# Mutations at the interface between a minibinder and a bacterial GAD-like protein

The target is a GAD-like protein from bacteria.

Target sequence: MRGSKMLRDFKKEKEMPKEIIEKYKGQVLNEIIEIWKNYGLGNFLNGYLRVINPDDYKELVEETYFSGKESIPLFTTAFADVITWENNNI

Starting minibinder: DDDDARVAEVIVIPIESENGPSALVLAFRERRDDDGGVVEATARSESDGTEATLHAFIFRRRRQ

Backbone model:
């Protein structure tokens, strides 16, 4: 069975700016906020999953994804995926 | 367990919060073979089992 993979080996690159945490609090799942506080900006497993600053990817998402203004980019993957949060409030 | 939207990979990110241990669980599903890519991801809190769905879209460069 292809089971769960517990991510370890986080390589922190920077802190997530506190203004970003405050900006998105209440707009994303609380566990996302905790990840930003606990880990910050960086990657797991040499880029297998990266924690990104949503504002750095906002323009890309808005230009590519027609619902991008309502999406909050949270992670990228080693396969060049962008994982966005779409609030259930939509 | 064998729908078209089967889970291809599950990723668990452990979280140490002030309210106790928790985790974000990302369950990636395989997509249909469409022009655009959307991968559904499910986030779940271990502390109370709350689940939410993230919708992912893909800028994946396919390599042969």

All structures and binding effects described here are computed predictions, not measurements.

## The hydrophobic patch around target Tyr65

Trial 1 makes I15V+F57L+R62L in the starting binder. Ile15 lies against target Glu31, Glu34 and Ile35, Phe57 covers target Val61, Tyr65 and Thr84, and Arg62 has no steady partner. Computed binding goes up, and this design becomes the running best. Leu57 keeps the old contacts and adds packing against target Val82, Val15 stays on target Glu34 and Ile35, and Leu62 grazes target Thr64. Leucine may fit the patch more snugly, but no mutation is isolated.

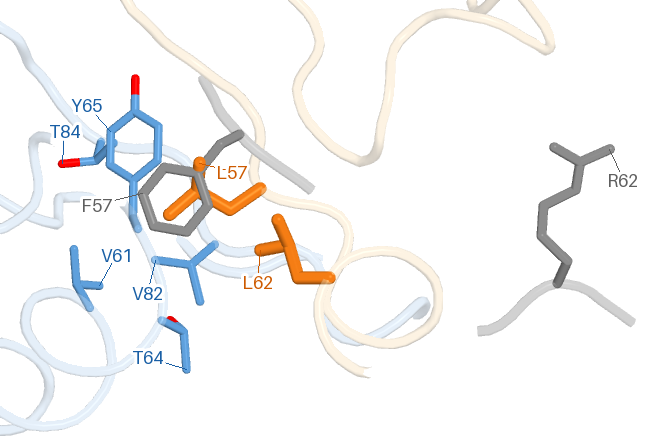
F57L+R62L beside target Val61, Thr64, Tyr65 and Val82, with old side chains gray, new ones orange and target residues blue. Dashes in these pictures mark polar contacts in a single prediction; the discussion ignores those that don't recur across predictions.

Trial 2 tests S17T+H55K. Ser17 touches target Glu34, while His55 contacts target Tyr65 and hydrogen-bonds to Glu86. The variant is predicted to bind worse than the running best and is dropped. Both new residues keep their neighbors, but Lys55 lacks the bond to target Glu86, and contacts along the binder's first strand rearrange. Which change matters is unclear.

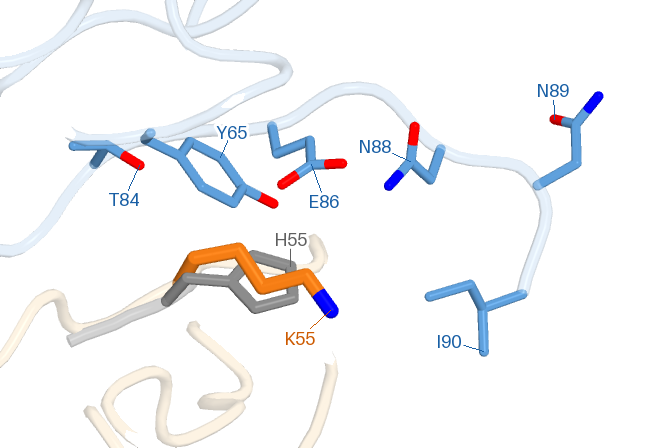
H55K with target Tyr65, Thr84 and Glu86.

Trial 3 makes V38N, replacing a third-strand valine that rests on target Tyr65. It comes out behind in the prediction. Asn38 holds no lasting contact, which suggests that the tyrosine ring is better served by a nonpolar neighbor than by an amide.

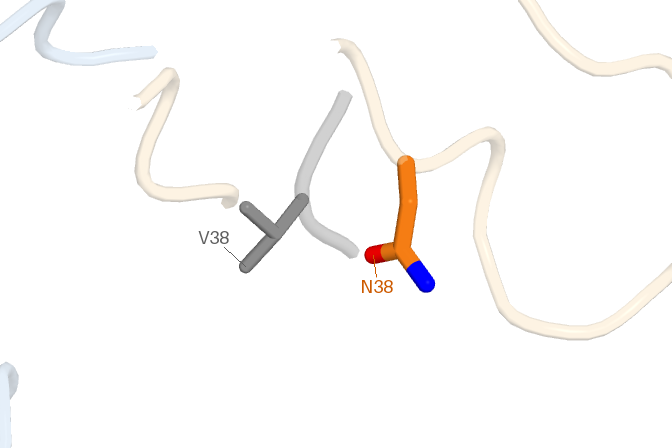
V38N with the old binder overlaid on the new pose and no target residue near enough to draw.

Trial 4 combines A23V+L57Q. Ala23 only brushes target Glu31, whereas Leu57 sits among target Val61, Tyr65, Val82 and Thr84. Computed binding goes down. The binder shifts, and Gln57 retains only target Tyr65, losing the backbone hydrogen bond to Val82 as well. Val23 remains marginal, so a polar group in the hydrophobic patch is the likelier cause.

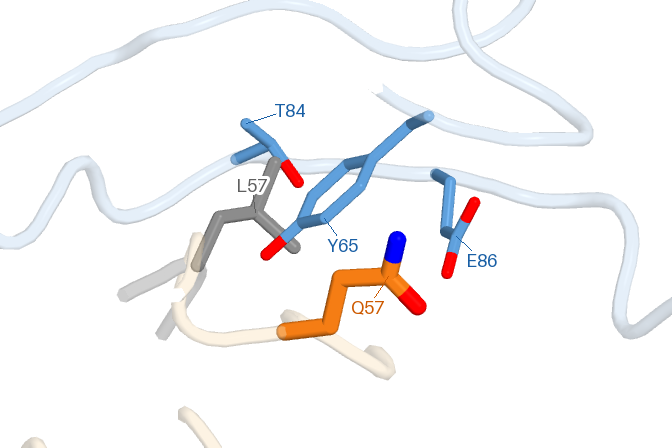
L57Q near target Tyr65, Thr84 and Glu86, with the old binder overlaid on the new pose.

## The target's Glu31–Tyr39 helix and Ala80–Trp85 strand

Trial 5 introduces V12L+V15T+R31H. Val12 lightly touches target Leu7, Val15 lies on target Glu34 and Ile35, and Arg31 forms a salt bridge with target Asp81. The variant is predicted to bind far worse. It cannot be placed reliably on the target, so its contacts are unknown. Losing the charge pair and putting a hydroxyl beside target Ile35 are both plausible costs.

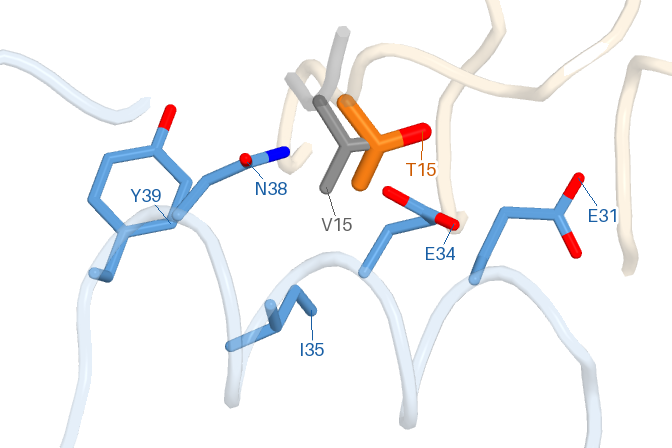
V15T with target Glu31, Glu34 and Ile35.

Trial 6 makes A56V in the fourth strand, where alanine scarcely reaches target Val82 and Ile83. This mutation comes out ahead in the prediction and joins the running best. Val56 presses against target Asp81 and Ile83. The larger, branched side chain probably fills spare room, and valine also suits a strand backbone.

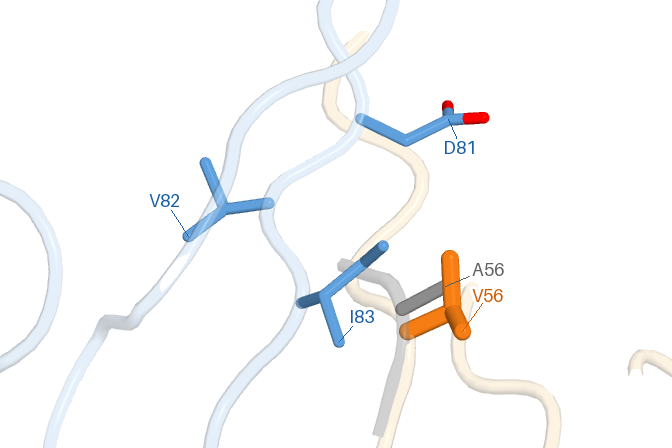
A56V beside target Asp81, Val82 and Ile83.

Trial 7 tests V15I+E16P+F59Y. Val15 lies along the target helix, the Glu16 backbone hydrogen-bonds to target Asn38, and Phe59 covers target Leu60, Thr64 and Val82. Computed binding falls. Ile15 keeps the same partners and Tyr59 adds a hydrogen bond to target Thr64, but Pro16 trades the Asn38 bond for contact with target Tyr39. Binder Ser22 also loses target Glu31. Proline, which has no backbone NH, may disturb the fit along this helix.

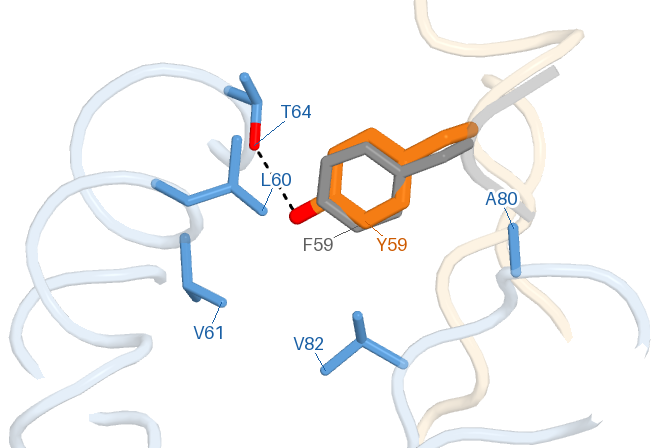
F59Y among target Leu60, Thr64 and Val82.

Trial 8 makes A43I+S45D+A52I. Ala43 grazes target Leu29, Ser45 hydrogen-bonds to target Glu31, and Ala52 rests against target Trp85 and Asn88. The design falls far behind in the prediction, with no dependable binding arrangement. Asp45 would put a negative charge beside target Glu31, and the isoleucines may crowd their sites, but these effects cannot be separated.

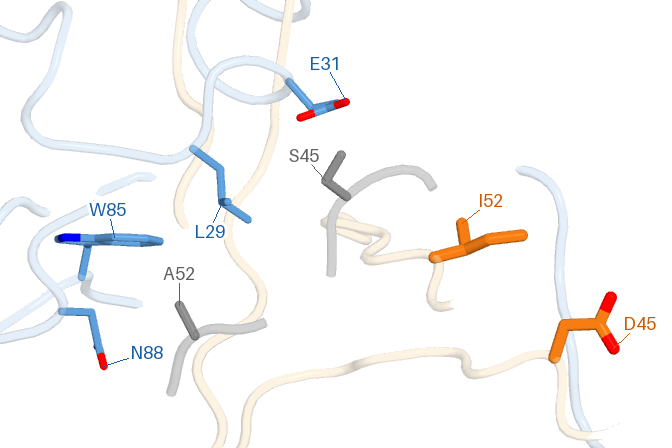
S45D+A52I overlaid on the earlier pose, with target Leu29, Glu31, Trp85 and Asn88.

Trial 9 makes E16L alone, at the residue whose backbone bonds to target Asn38. Computed binding is essentially unchanged, and the running best stands. Leu16 preserves the bond, as expected for a main-chain contact.

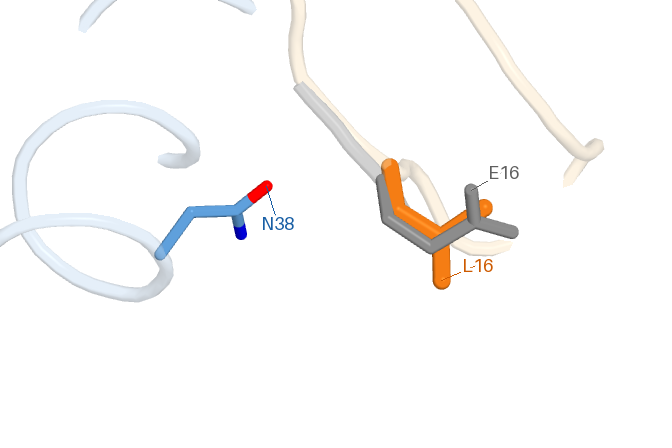
E16L beside target Asn38.

Trial 10 puts E16N at the same site opposite target Asn38. The prediction comes out about level with the running best, which keeps Glu16. Asn16 also holds the backbone bond. Acidic, nonpolar and amide side chains fare alike, so the backbone appears to do the work here.

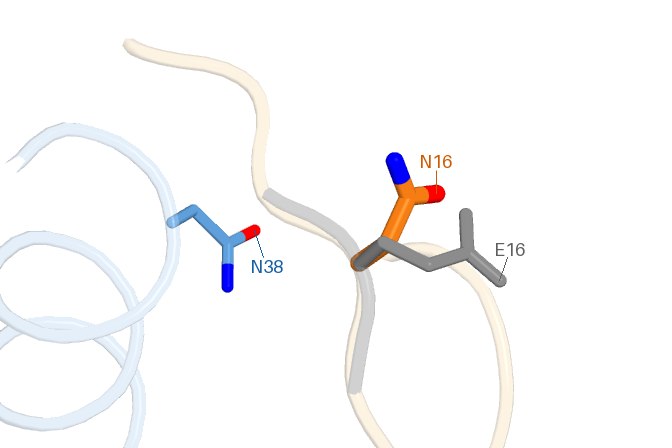
E16N beside target Asn38.

Trial 11 combines E16R+L24F+H55W. Glu16 bonds to target Asn38, Leu24 nestles among target Glu31, Ile32, Ile35 and Phe75, and His55 bonds to target Thr84 and Glu86. The variant is predicted to bind worse. All three positions keep those partners and Phe24 also reaches target Leu29, but binder Glu9 and Val10 lose hydrogen bonds to the target. The added bulk may strain the fit, though the local contacts do not explain the decline.

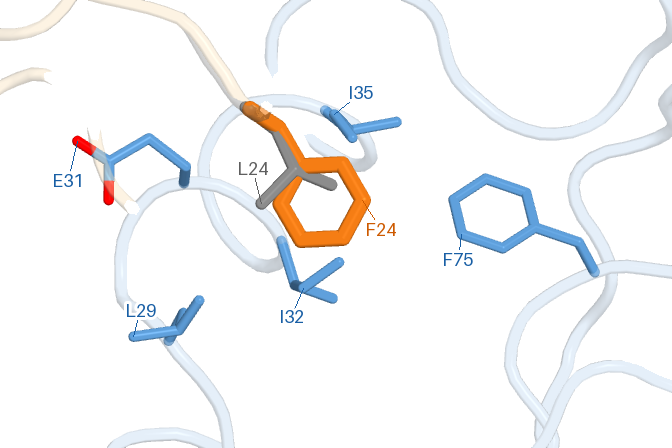
L24F among target Leu29, Ile32, Ile35 and Phe75.

Trial 12 tests R31Q+T50A+L57V. Arg31 pairs with target Asp81, Thr50 touches target Leu29, and Leu57 contacts target Val61, Tyr65 and Thr84. Computed binding goes down. Gln31 loses the salt bridge, Ala50 hardly reaches target Leu29, and Val57 keeps its backbone bond but packs only against target Tyr65. Each mutation thins the interface, so all may contribute.

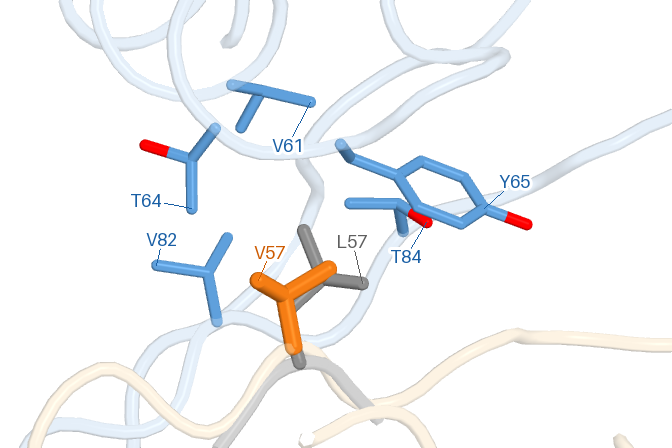
L57V with target Val61, Tyr65, Val82 and Thr84.

Trial 13 makes P14D+L54A. Pro14 lies on target Met6 and bonds through its backbone to target Tyr39, while Leu54 spans target Ile83, Thr84 and Trp85. Computed binding drops sharply. Asp14 merely brushes target Lys5 and Leu7, Ala54 retains only target Trp85, and other first-strand contacts disappear. Removing nonpolar packing from two separate regions is the likely reason.

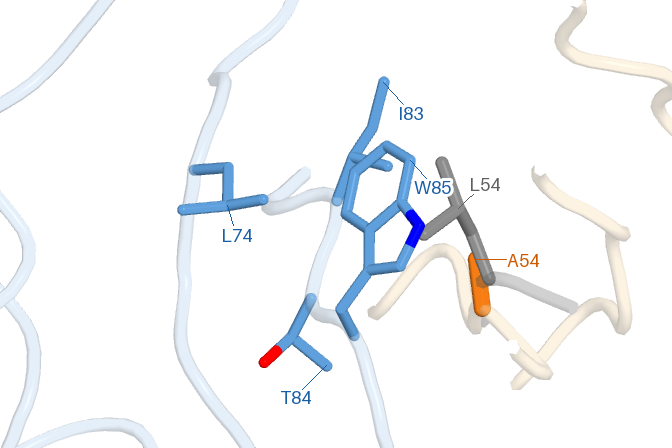
L54A with target Leu74, Ile83, Thr84 and Trp85.

Trial 14 introduces E16L+I58N+F59L. Glu16 bonds to target Asn38, Ile58 grazes target Asp81, and Phe59 covers target Leu60, Thr64 and Val82. The design is predicted to bind better and becomes the running best. Leu59 stays on target Leu60 and Val82 and gains a backbone hydrogen bond with Ala80, while Asn58 lightly touches target Ala80 and Asp81. Because E16L alone is neutral, the gain probably comes from the other two mutations, perhaps by extending the pairing with the target strand.

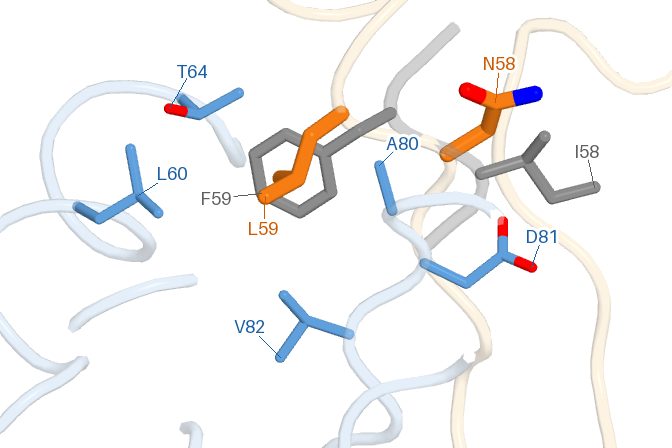
I58N+F59L near target Leu60, Ala80, Asp81 and Val82.

## The face around target Phe75 and the rim at Glu86

Trial 15 tests I13F+L24Q+L59E. Ile13 sits among target Leu7, Ile35, Tyr39, Phe44 and Phe75, Leu24 shares target Ile35 and Phe75, and Leu59 rests on target Leu60 and Val82. The variant comes out far behind in the prediction, which yields no trustworthy complex. Phe13 may be too large for its pocket, and Gln24 and Glu59 would bring polar groups against hydrophobic surfaces.

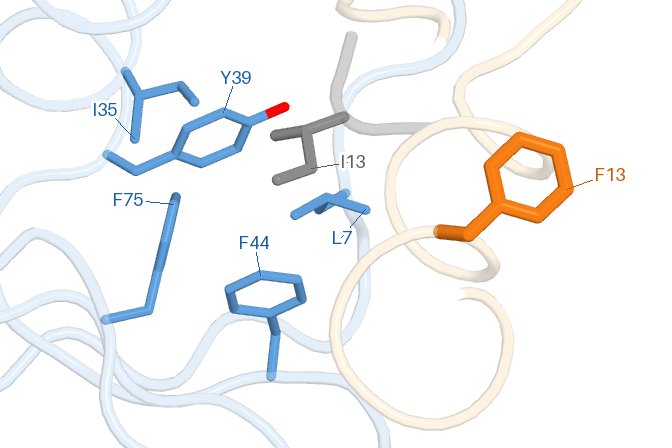
I13F overlaid on the earlier pose, with target Leu7, Ile35, Tyr39, Phe44 and Phe75.

Trial 16 places T50E+T53P+H55K in the fourth strand. Thr50 contacts target Leu29, Thr53 skims target Glu86, and His55 bonds to target Thr84 and Glu86. Computed binding falls steeply, and the binder's placement is too uncertain to assign contacts. Proline may distort the strand that pairs with the target, although the other mutations could share the blame.

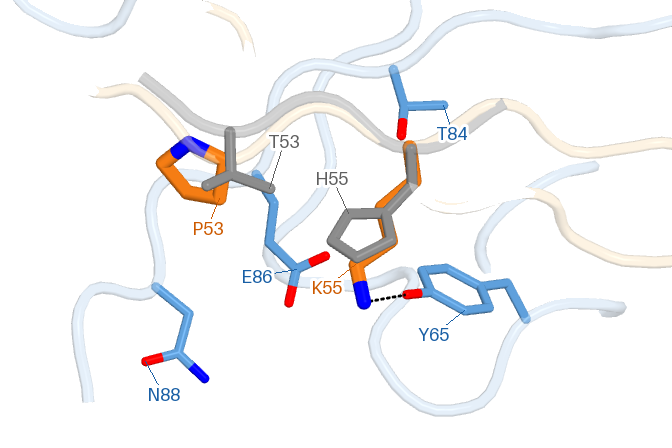
T53P+H55K with target Tyr65, Thr84, Glu86 and Asn88.

Trial 17 makes I11E+V15M. Ile11 lies against target Leu45, Tyr48 and Leu49, and Val15 against target Glu31, Glu34 and Ile35. The design is predicted to bind much worse. Glu11 keeps only glancing contacts, and although Met15 retains its neighbors, the backbone bonds to target Asn38 and Tyr39 vanish. A charge on the nonpolar patch may unseat the first strand, and the longer methionine could add to this.

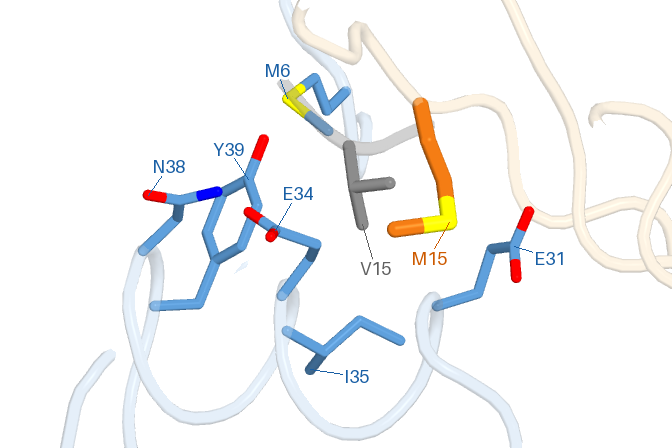
V15M with target Glu31, Glu34, Ile35, Asn38 and Tyr39.

Trial 18 combines D1N+H55K. Asp1 has no steady target contact, and His55 bonds to target Thr84 and Glu86. Computed binding rises, making this the running best. Asn1 remains unengaged, and Lys55 keeps its backbone pairing with target Thr84 and touches Glu86 without a hydrogen bond. Binder Asn58 gains hydrogen bonds to target Asp81 and the Phe79 backbone. A less negative binder may suit this acidic surface, but H55K also appears in two unfavorable trials, so lysine cannot take the credit alone.

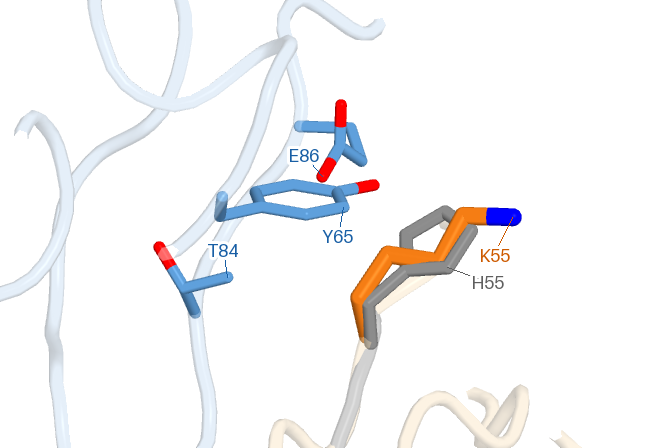
H55K beside target Tyr65, Thr84 and Glu86.

## The whole interface

The best design overall comes from trial 18. It carries D1N+I15V+E16L+H55K+A56V+F57L+I58N+F59L+R62L and is predicted to bind far better than the starting binder, with a confidently modelled interface.

Final sequence: NDDDARVAEVIVIPVLSENGPSALVLAFRERRDDDGGVVEATARSESDGTEATLKVLNLRRLRQ

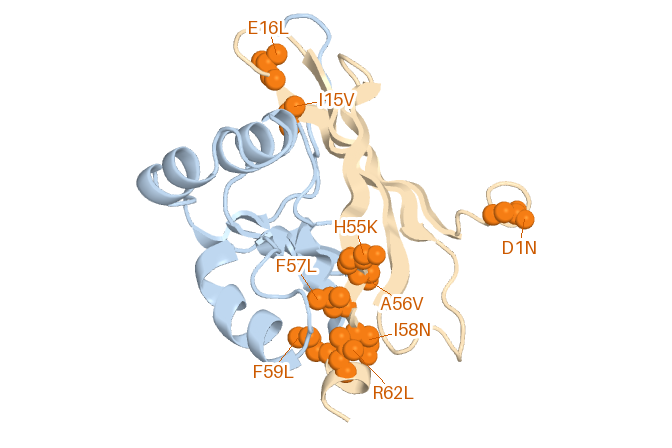
The final complex, with the target pale blue, the binder pale orange and side chains that differ from the start as orange spheres.

The predictions favor a binder that pairs its backbone with the target's Ala80–Trp85 strand, through binder positions 55, 57 and 59, and surrounds that pairing with medium-sized nonpolar side chains: Leu54, Val56, Leu57, Leu59 and nearby Val38. Single mutations support valine at 38 and 56, while the other preferences are inferred from combined changes. Across the target helix and the adjoining hydrophobic face, they favor keeping binder Ile11, Ile13, Pro14, Val15 and Leu24.

The favored polar contacts join binder Arg31 and Asn58 to target Asp81, and binder Ser22, Ser45 and Ser47 to target Glu31. Binder position 16 tolerates several side chains that preserve its backbone bond to target Asn38. Designs fare worse in the predictions when they put polar or charged groups on hydrophobic patches, shorten Leu54 or Leu57, place aromatic rings at binder positions 13 or 24, set an acid opposite target Glu31, or introduce proline at binder positions 16 or 53.